# Reading a minibinder's interface with a dioxygenase ferredoxin

Our starting design is a 93-residue minibinder that rests its first and fourth helices against the ferredoxin subunit of the bifunctional 3-phenylpropionate/cinnamic acid dioxygenase.

Starting binder: SMTPKQLLRAIRATVKTLPAKTARPRVLRLARGLLPYLSEGVRAILAAKAEEARRLLEDPGATDEDAKQPLRQMAVAMQMGWKQYAREHGIPQ

Target: MSTTSTDIRVAEAGGIEDGEALRVPAEETGHGDAIAVFHDDGTYYALDDTCTHGQASLSEGWIENGEVECPLHSARFCLRSGEPQCMPATLAQRTHRVEVRDGGIWLHAGVDA

Predicted structure:
Amino acid sequence: MSTTSTDIRVAEAGGIEDGEALRVPAEETGHGDAIAVFHDDGTYYALDDTCTHGQASLSEGWIENGEVECPLHSARFCLRSGEPQCMPATLAQRTHRVEVRDGGIWLHAGVDA
Amino acid sequence: SMTPKQLLRAIRATVKTLPAKTARPRVLRLARGLLPYLSEGVRAILAAKAEEARRLLEDPGATDEDAKQPLRQMAVAMQMGWKQYAREHGIPQ
């Protein structure tokens, strides 16, 4: 039985600049939150867009060294695992699978990376 | 002249690779190229964060990382401002 994931092409391959992210609205995926798709040094990652410690969009955050820093706070999350990198935060961001294929960047919403 | 995307790329590299003392004046210079695309609100944020960085660079108790934080916040604000402008004007990102 297939999962209830949404498999969508969110950009051309290379269409998300290094150090940037693309916000994919919940309406496009059917997922309960928007999903941020990050590009860090040639690798793509996807996390739920809403920062778990505050009302902030991680797609607008600072991307460096495999981590994203929340634009409103010092909270940092590992892009690969979603795990918080700060002691006070214990809630990970949900990850989603991203792949590059067929000239595009594809998001598998609701499928853990 | 640099495009907004080129400016943002240069700003990110500047903040990532240089000490805050060197990075601050370069970020300010590069930011001038983005000003036409930024709202009054975003420009006010840039001014406040640039002043915060200046104060931290003059504080003997502050570290380089302390002074880097407002510079990262400037870069984020400019990116958000450009994305908003581009969306409003139908410019692909």

The binder's R12, V15, K16, R72, A75 and V76 gather around the target's W62, while its lysines and arginines pair with nearby target glutamates. All structures and binding effects here are model predictions, so experiments might tell another story. Each round alters the incumbent, the best design so far, and is judged against it.

1. The binder's K83, on helix 4, forms a salt bridge with target E60 and a hydrogen bond to target A21's backbone. Is K83→M likely to reinforce the interaction? No, it is predicted to undermine it severely. No reliable pose emerges, perhaps because methionine lacks lysine's charged, hydrogen-bonding tip.

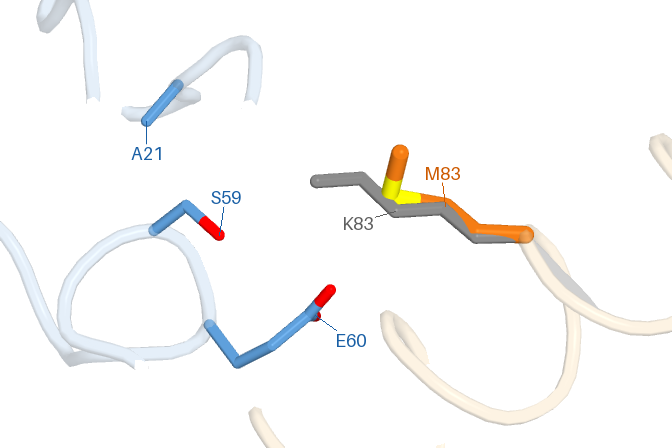
K83→M is overlaid on the earlier pose, with the old side chain gray, the new one orange, and target A21, S59 and E60 blue. The close-ups each come from a single predicted structure, whose polar contacts are dashed; the description keeps to bonds found in a majority of the models.

2. Does K83→L, replacing that same lysine with a branched hydrocarbon, compromise binding? Yes, predicted binding falls sharply. The binder's placement is again uncertain, and leucine presumably shares methionine's shortcoming.

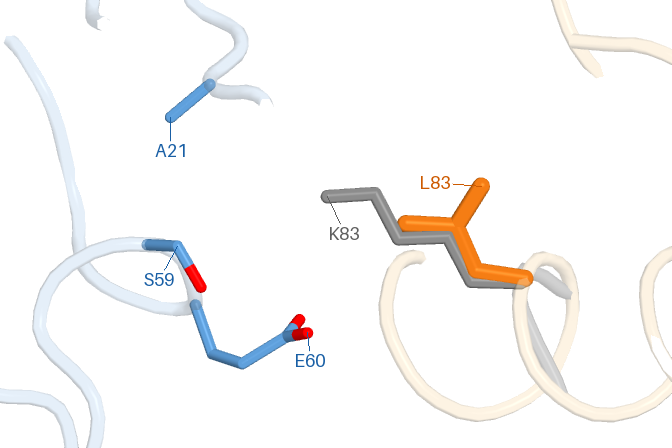
K83→L is overlaid on the earlier pose near target A21, S59 and E60.

3. Also on helix 4, R72 lies against target W62 and pairs with target E69. Is R72→W + K83→R an upgrade? No, a steep predicted downgrade, with no dependable pose. Tryptophan gives up a charge and arginine reshapes one, but we cannot separate their effects.

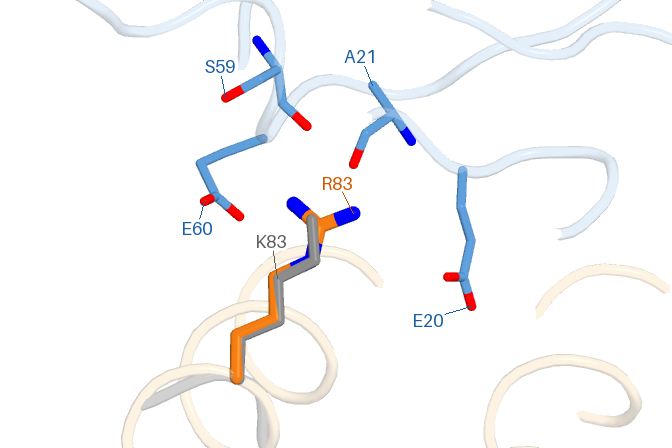
K83→R is overlaid on the earlier pose near target E20, A21, S59 and E60.

4. On helix 1, V15 touches target W62. Suppose we swap in V15→L: would that help binding? No, it is a major computed downgrade. The complex cannot be placed with confidence; the longer side chain may crowd the tryptophan.

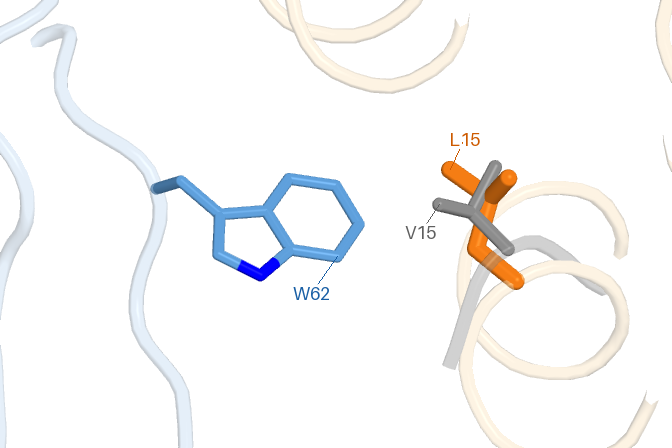
V15→L is overlaid on the earlier pose beside target W62.

5. The binder's V76 meets target W62 from helix 4. If V76→A were the only difference, would binding stay the same? No, it is expected to decrease greatly. No trustworthy pose remains, possibly because alanine offers too little nonpolar surface.

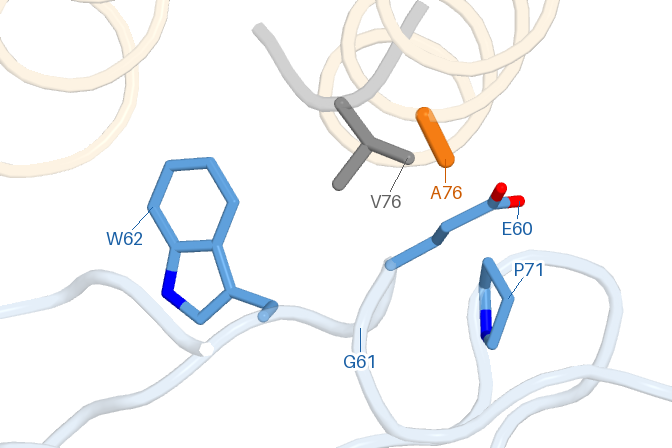
V76→A is shown with target E60, G61, W62 and P71.

6. Next door, the binder's A75 also touches target W62. Is A75→F likely to reinforce the interaction? Yes, the prediction improves greatly, and this becomes the incumbent. F75 still meets W62, and binder V76 gains target P71, though binder K16 loses its hydrogen bond to target I63's backbone. The ring probably covers the tryptophan more fully than a methyl group can.

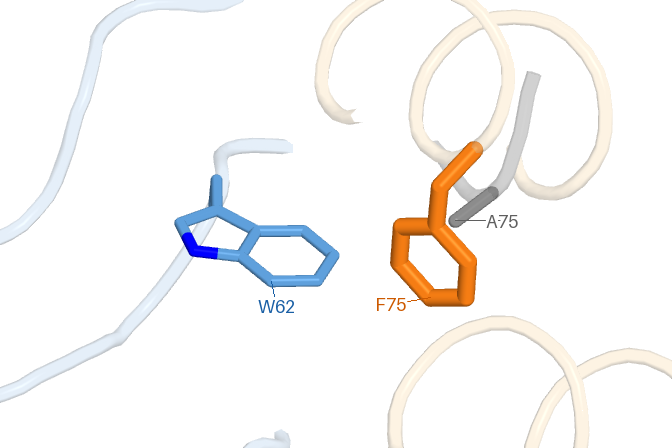
A75→F is shown beside target W62.

7. A48, on helix 3, makes no lasting contact with the target. Does A48→Q compromise binding? No, its predicted binding matches the incumbent's. Glutamine finds no partner either, which likely explains the tie. After a tie, the incumbent stays.

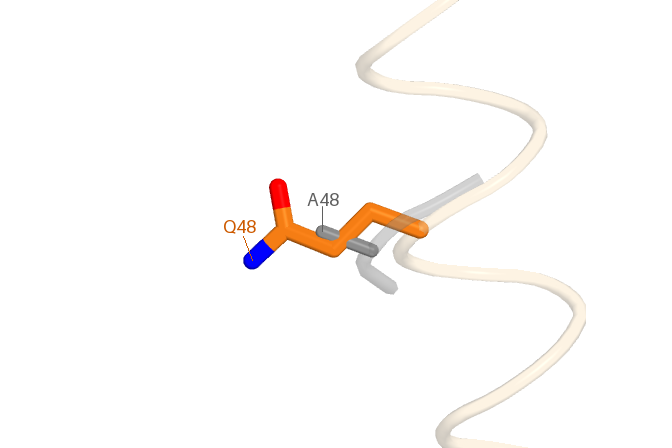
A48→Q is shown with no target residue close enough to draw.

8. On helix 4, Q69 hydrogen-bonds to target S74. Is Q69→I an upgrade? No, more of a modelled sidegrade. Isoleucine only grazes S74, suggesting the bond is dispensable. Meanwhile, binder R12 trades its salt bridge with target E20 for a hydrogen bond to target I63's backbone.

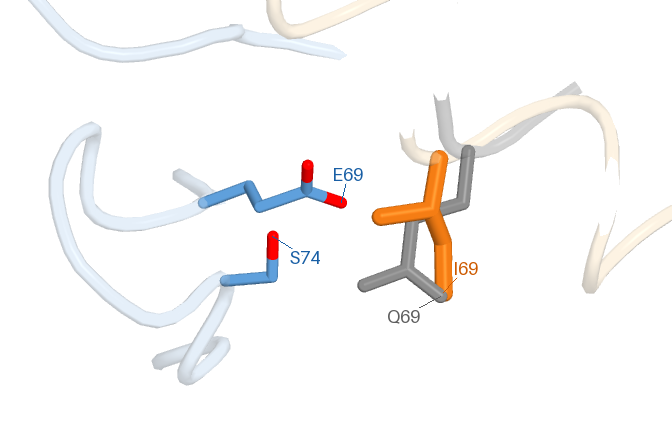
Q69→I is shown with target E69 and S74.

9. On helix 1, R12 touches target G19 and W62 and pairs with E20; binder V76 rests against target G61, W62 and P71. Suppose we introduce R12→K + V76→F: is that an upgrade? No, a large predicted downgrade. Both positions keep their partners, with K12 hydrogen-bonding to G19's backbone. Binder K16 regains its bond to target I63, and binder M80 leaves target E60. These contacts neither explain the drop nor assign blame.

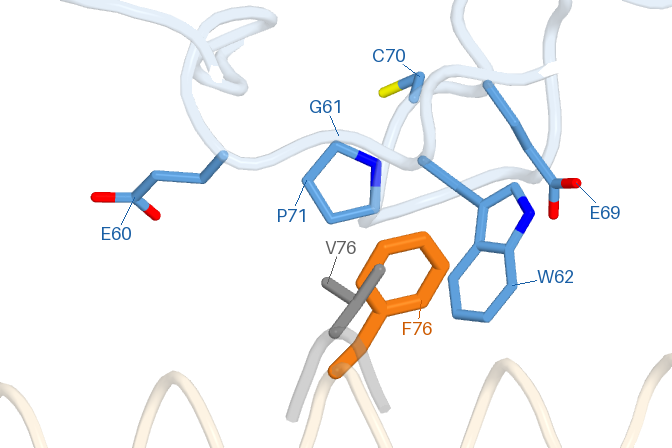
V76→F is shown with target neighbors including G61, W62 and P71.

10. Return to binder Q69 and its hydrogen bond with target S74. If Q69→T were the only difference, would binding hold steady? Yes, it is predicted to stay about the same. The shorter threonine scarcely reaches S74, and binder R72 nears the like-charged target R76. Again the bond seems to matter little.

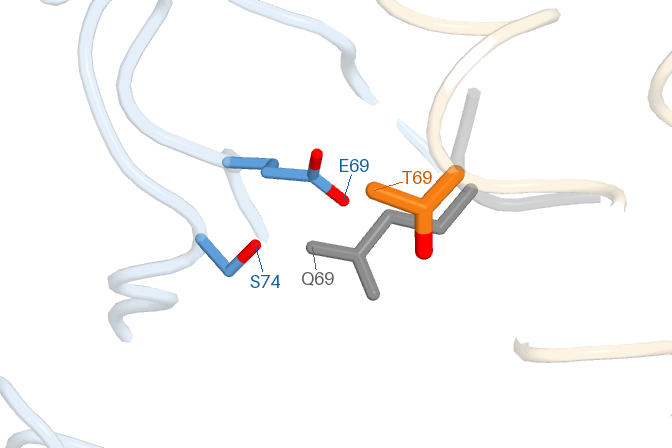
Q69→T is shown with target E69 and S74.

11. Neither G41 nor V42, on helix 3, consistently touches the target. Is G41→E + V42→I likely to reinforce the interaction? No, it is expected to leave it as is. The added charge and bulk apparently stay outside the interface.

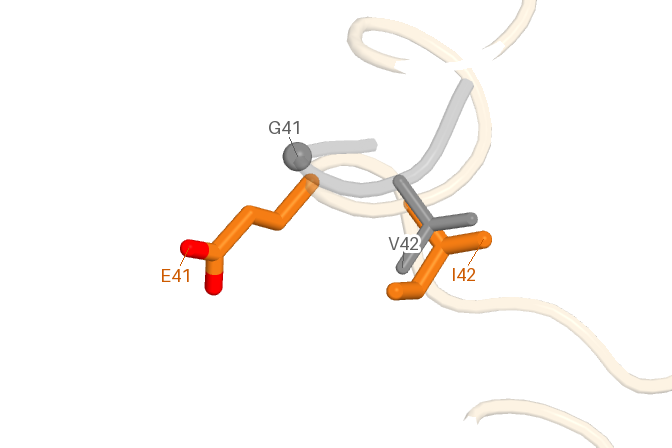
G41→E + V42→I is shown with no target residue in drawing range.

12. On helix 4, Q79 brushes target E60 and G61, and M80 leans on E60. Does Q79→H + M80→S compromise binding? No, it is a predicted improvement, and both changes carry forward. H79 hydrogen-bonds to target E20, and S80 to target E60. Polar partners plausibly suit these carboxylates, though neither change can claim the credit alone.

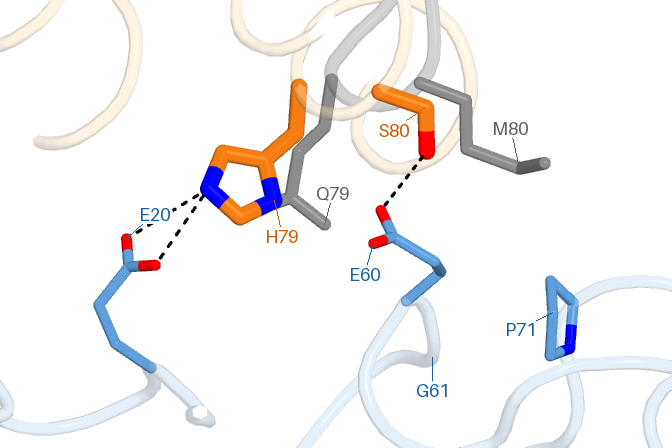
Q79→H + M80→S is shown with target E20, E60, G61 and P71.

13. The binder's Q69 and S80 now hydrogen-bond to target S74 and E60, respectively. Is Q69→Y + S80→K an upgrade? No, a computed sidegrade. Y69 lies against target E69 and S74, bonding to the latter's backbone, and K80 forms a salt bridge with E60. But binder K83 loses its own bridge to E60, and binder V76 leaves target W62, so gains and losses may cancel.

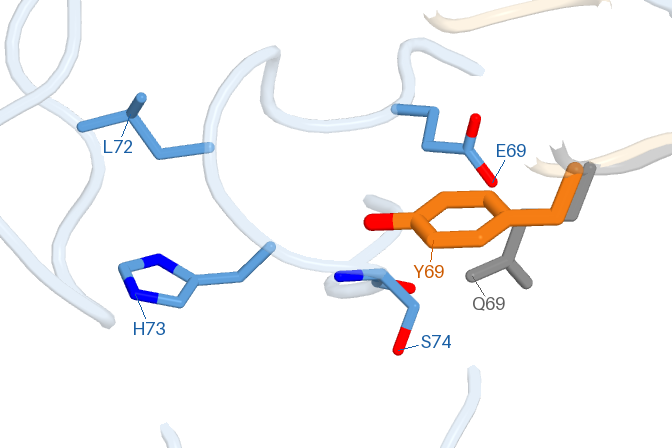
Q69→Y is shown with target E69, L72, H73 and S74.

14. E65, on helix 4, has no regular partner on the target. Suppose we swap in E65→Q: would binding benefit? No, the prediction is more of a wash. Glutamine also stays unengaged, though binder V76 picks up target G61. The removed charge is probably too peripheral to matter.

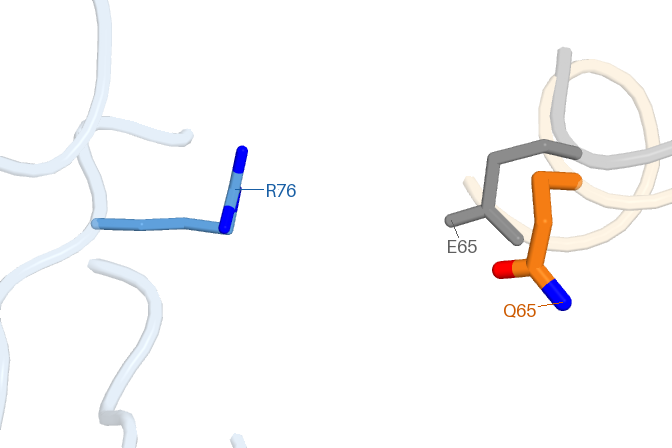
E65→Q is shown with target R76.

15. Its binder neighbor D64 likewise lacks a lasting target contact. If D64→E were the only difference, would binding remain the same? Yes, roughly so, by prediction. Glutamate keeps the charge and still finds no partner, so the target presumably sees little difference.

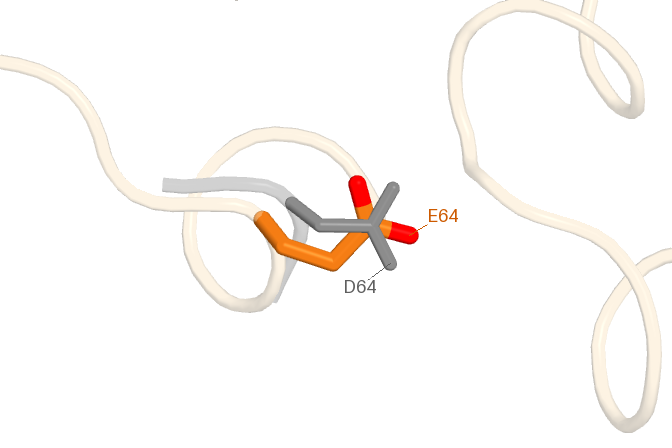
D64→E is shown with no target residue near enough to draw.

16. On helix 1, K5 grazes target E17, while R12 bonds to target G19's backbone, touches W62 and pairs with E20. Is K5→L + R12→S likely to reinforce the interaction? No, it is predicted to undermine it badly. L5 loses contact, and S12 keeps only W62. Binder R9's bridge to E17 and S80's bond to target E60 also disappear. Removing positive charge beside an acidic patch is a likely cause, though each change's share is unknown.

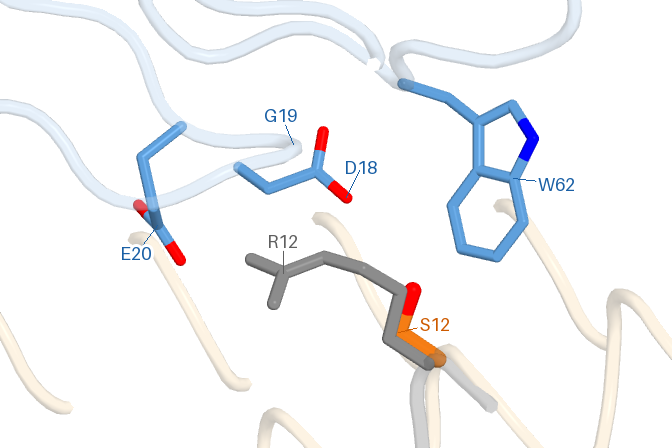
R12→S is shown with target D18, G19, E20 and W62.

17. Now take binder R12 alone, with those same contacts. Does R12→K compromise binding? Yes, modelled binding weakens. Lysine touches target W62 and bonds to the backbones of target G19 and I63, but the bridge to E20 is gone. Charge alone seems insufficient; arginine's longer reach and broad tip probably matter.

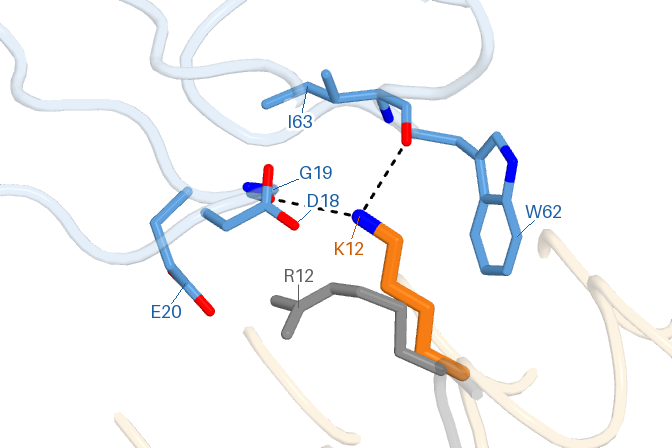
R12→K is shown with target D18, G19, E20, W62 and I63.

18. The binder's H79 hydrogen-bonds to target E20. Is H79→R an upgrade? Yes, a predicted upgrade, and the new incumbent. R79 forms a salt bridge with E20 and bonds to the backbones of target E60 and G61. Binder R12 shifts from target G19 and E20 to D18 and I63, binder Q69 settles against target S74, and binder K16 leaves target W62. Arginine likely helps by supplying charge and hydrogen-bond donors together.

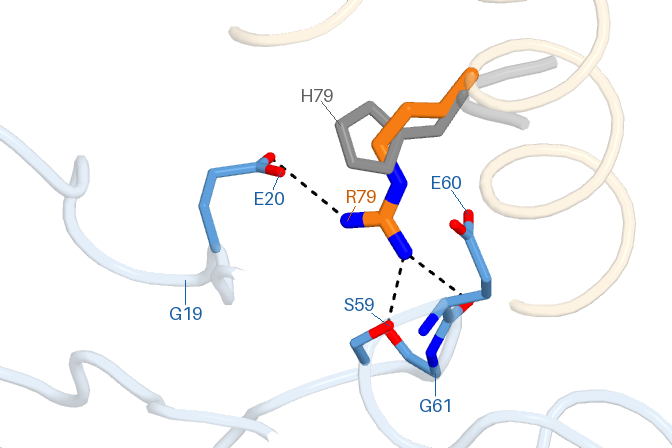
H79→R is shown with target G19, E20, S59, E60 and G61.

The best design overall carries A75→F + Q79→R + M80→S. Its interface is modelled with confidence, and it is predicted to bind far better than the start.

Final binder: SMTPKQLLRAIRATVKTLPAKTARPRVLRLARGLLPYLSEGVRAILAAKAEEARRLLEDPGATDEDAKQPLRQMFVAMRSGWKQYAREHGIPQ

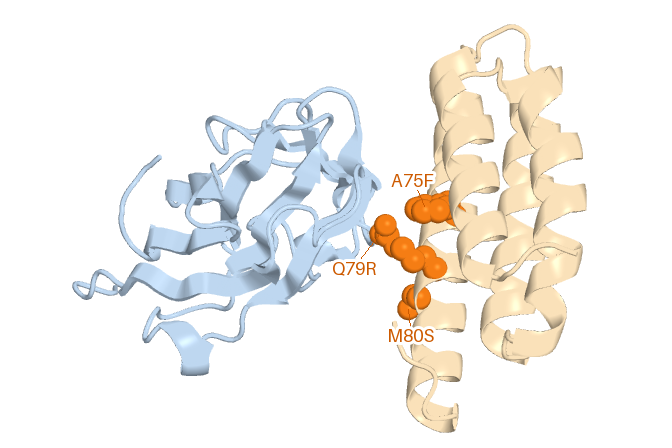
The final complex has the target in pale blue, the binder in pale orange, and side chains that differ from the start as orange spheres.

So what does this target want? The predictions favor a snug cover for its W62, with binder F75 and V15 alongside the long side chains of R12 and R72. Around that center they favor arginines facing acids: binder R9, R12, R72 and R79 meet target E17, D18, E69 and E20, respectively. Serine fits binder position 80, although its contribution is never isolated.

The predictions argue against shortening R12 to lysine, enlarging V15 to leucine, trimming V76 to alanine or making K83 hydrophobic. Those last two warnings come from the starting design, and neither residue is among the final modelled contacts. Binder position 69 tolerates varied side chains, and the changes tried at 41, 42, 48, 64 and 65 leave predicted binding about where it is.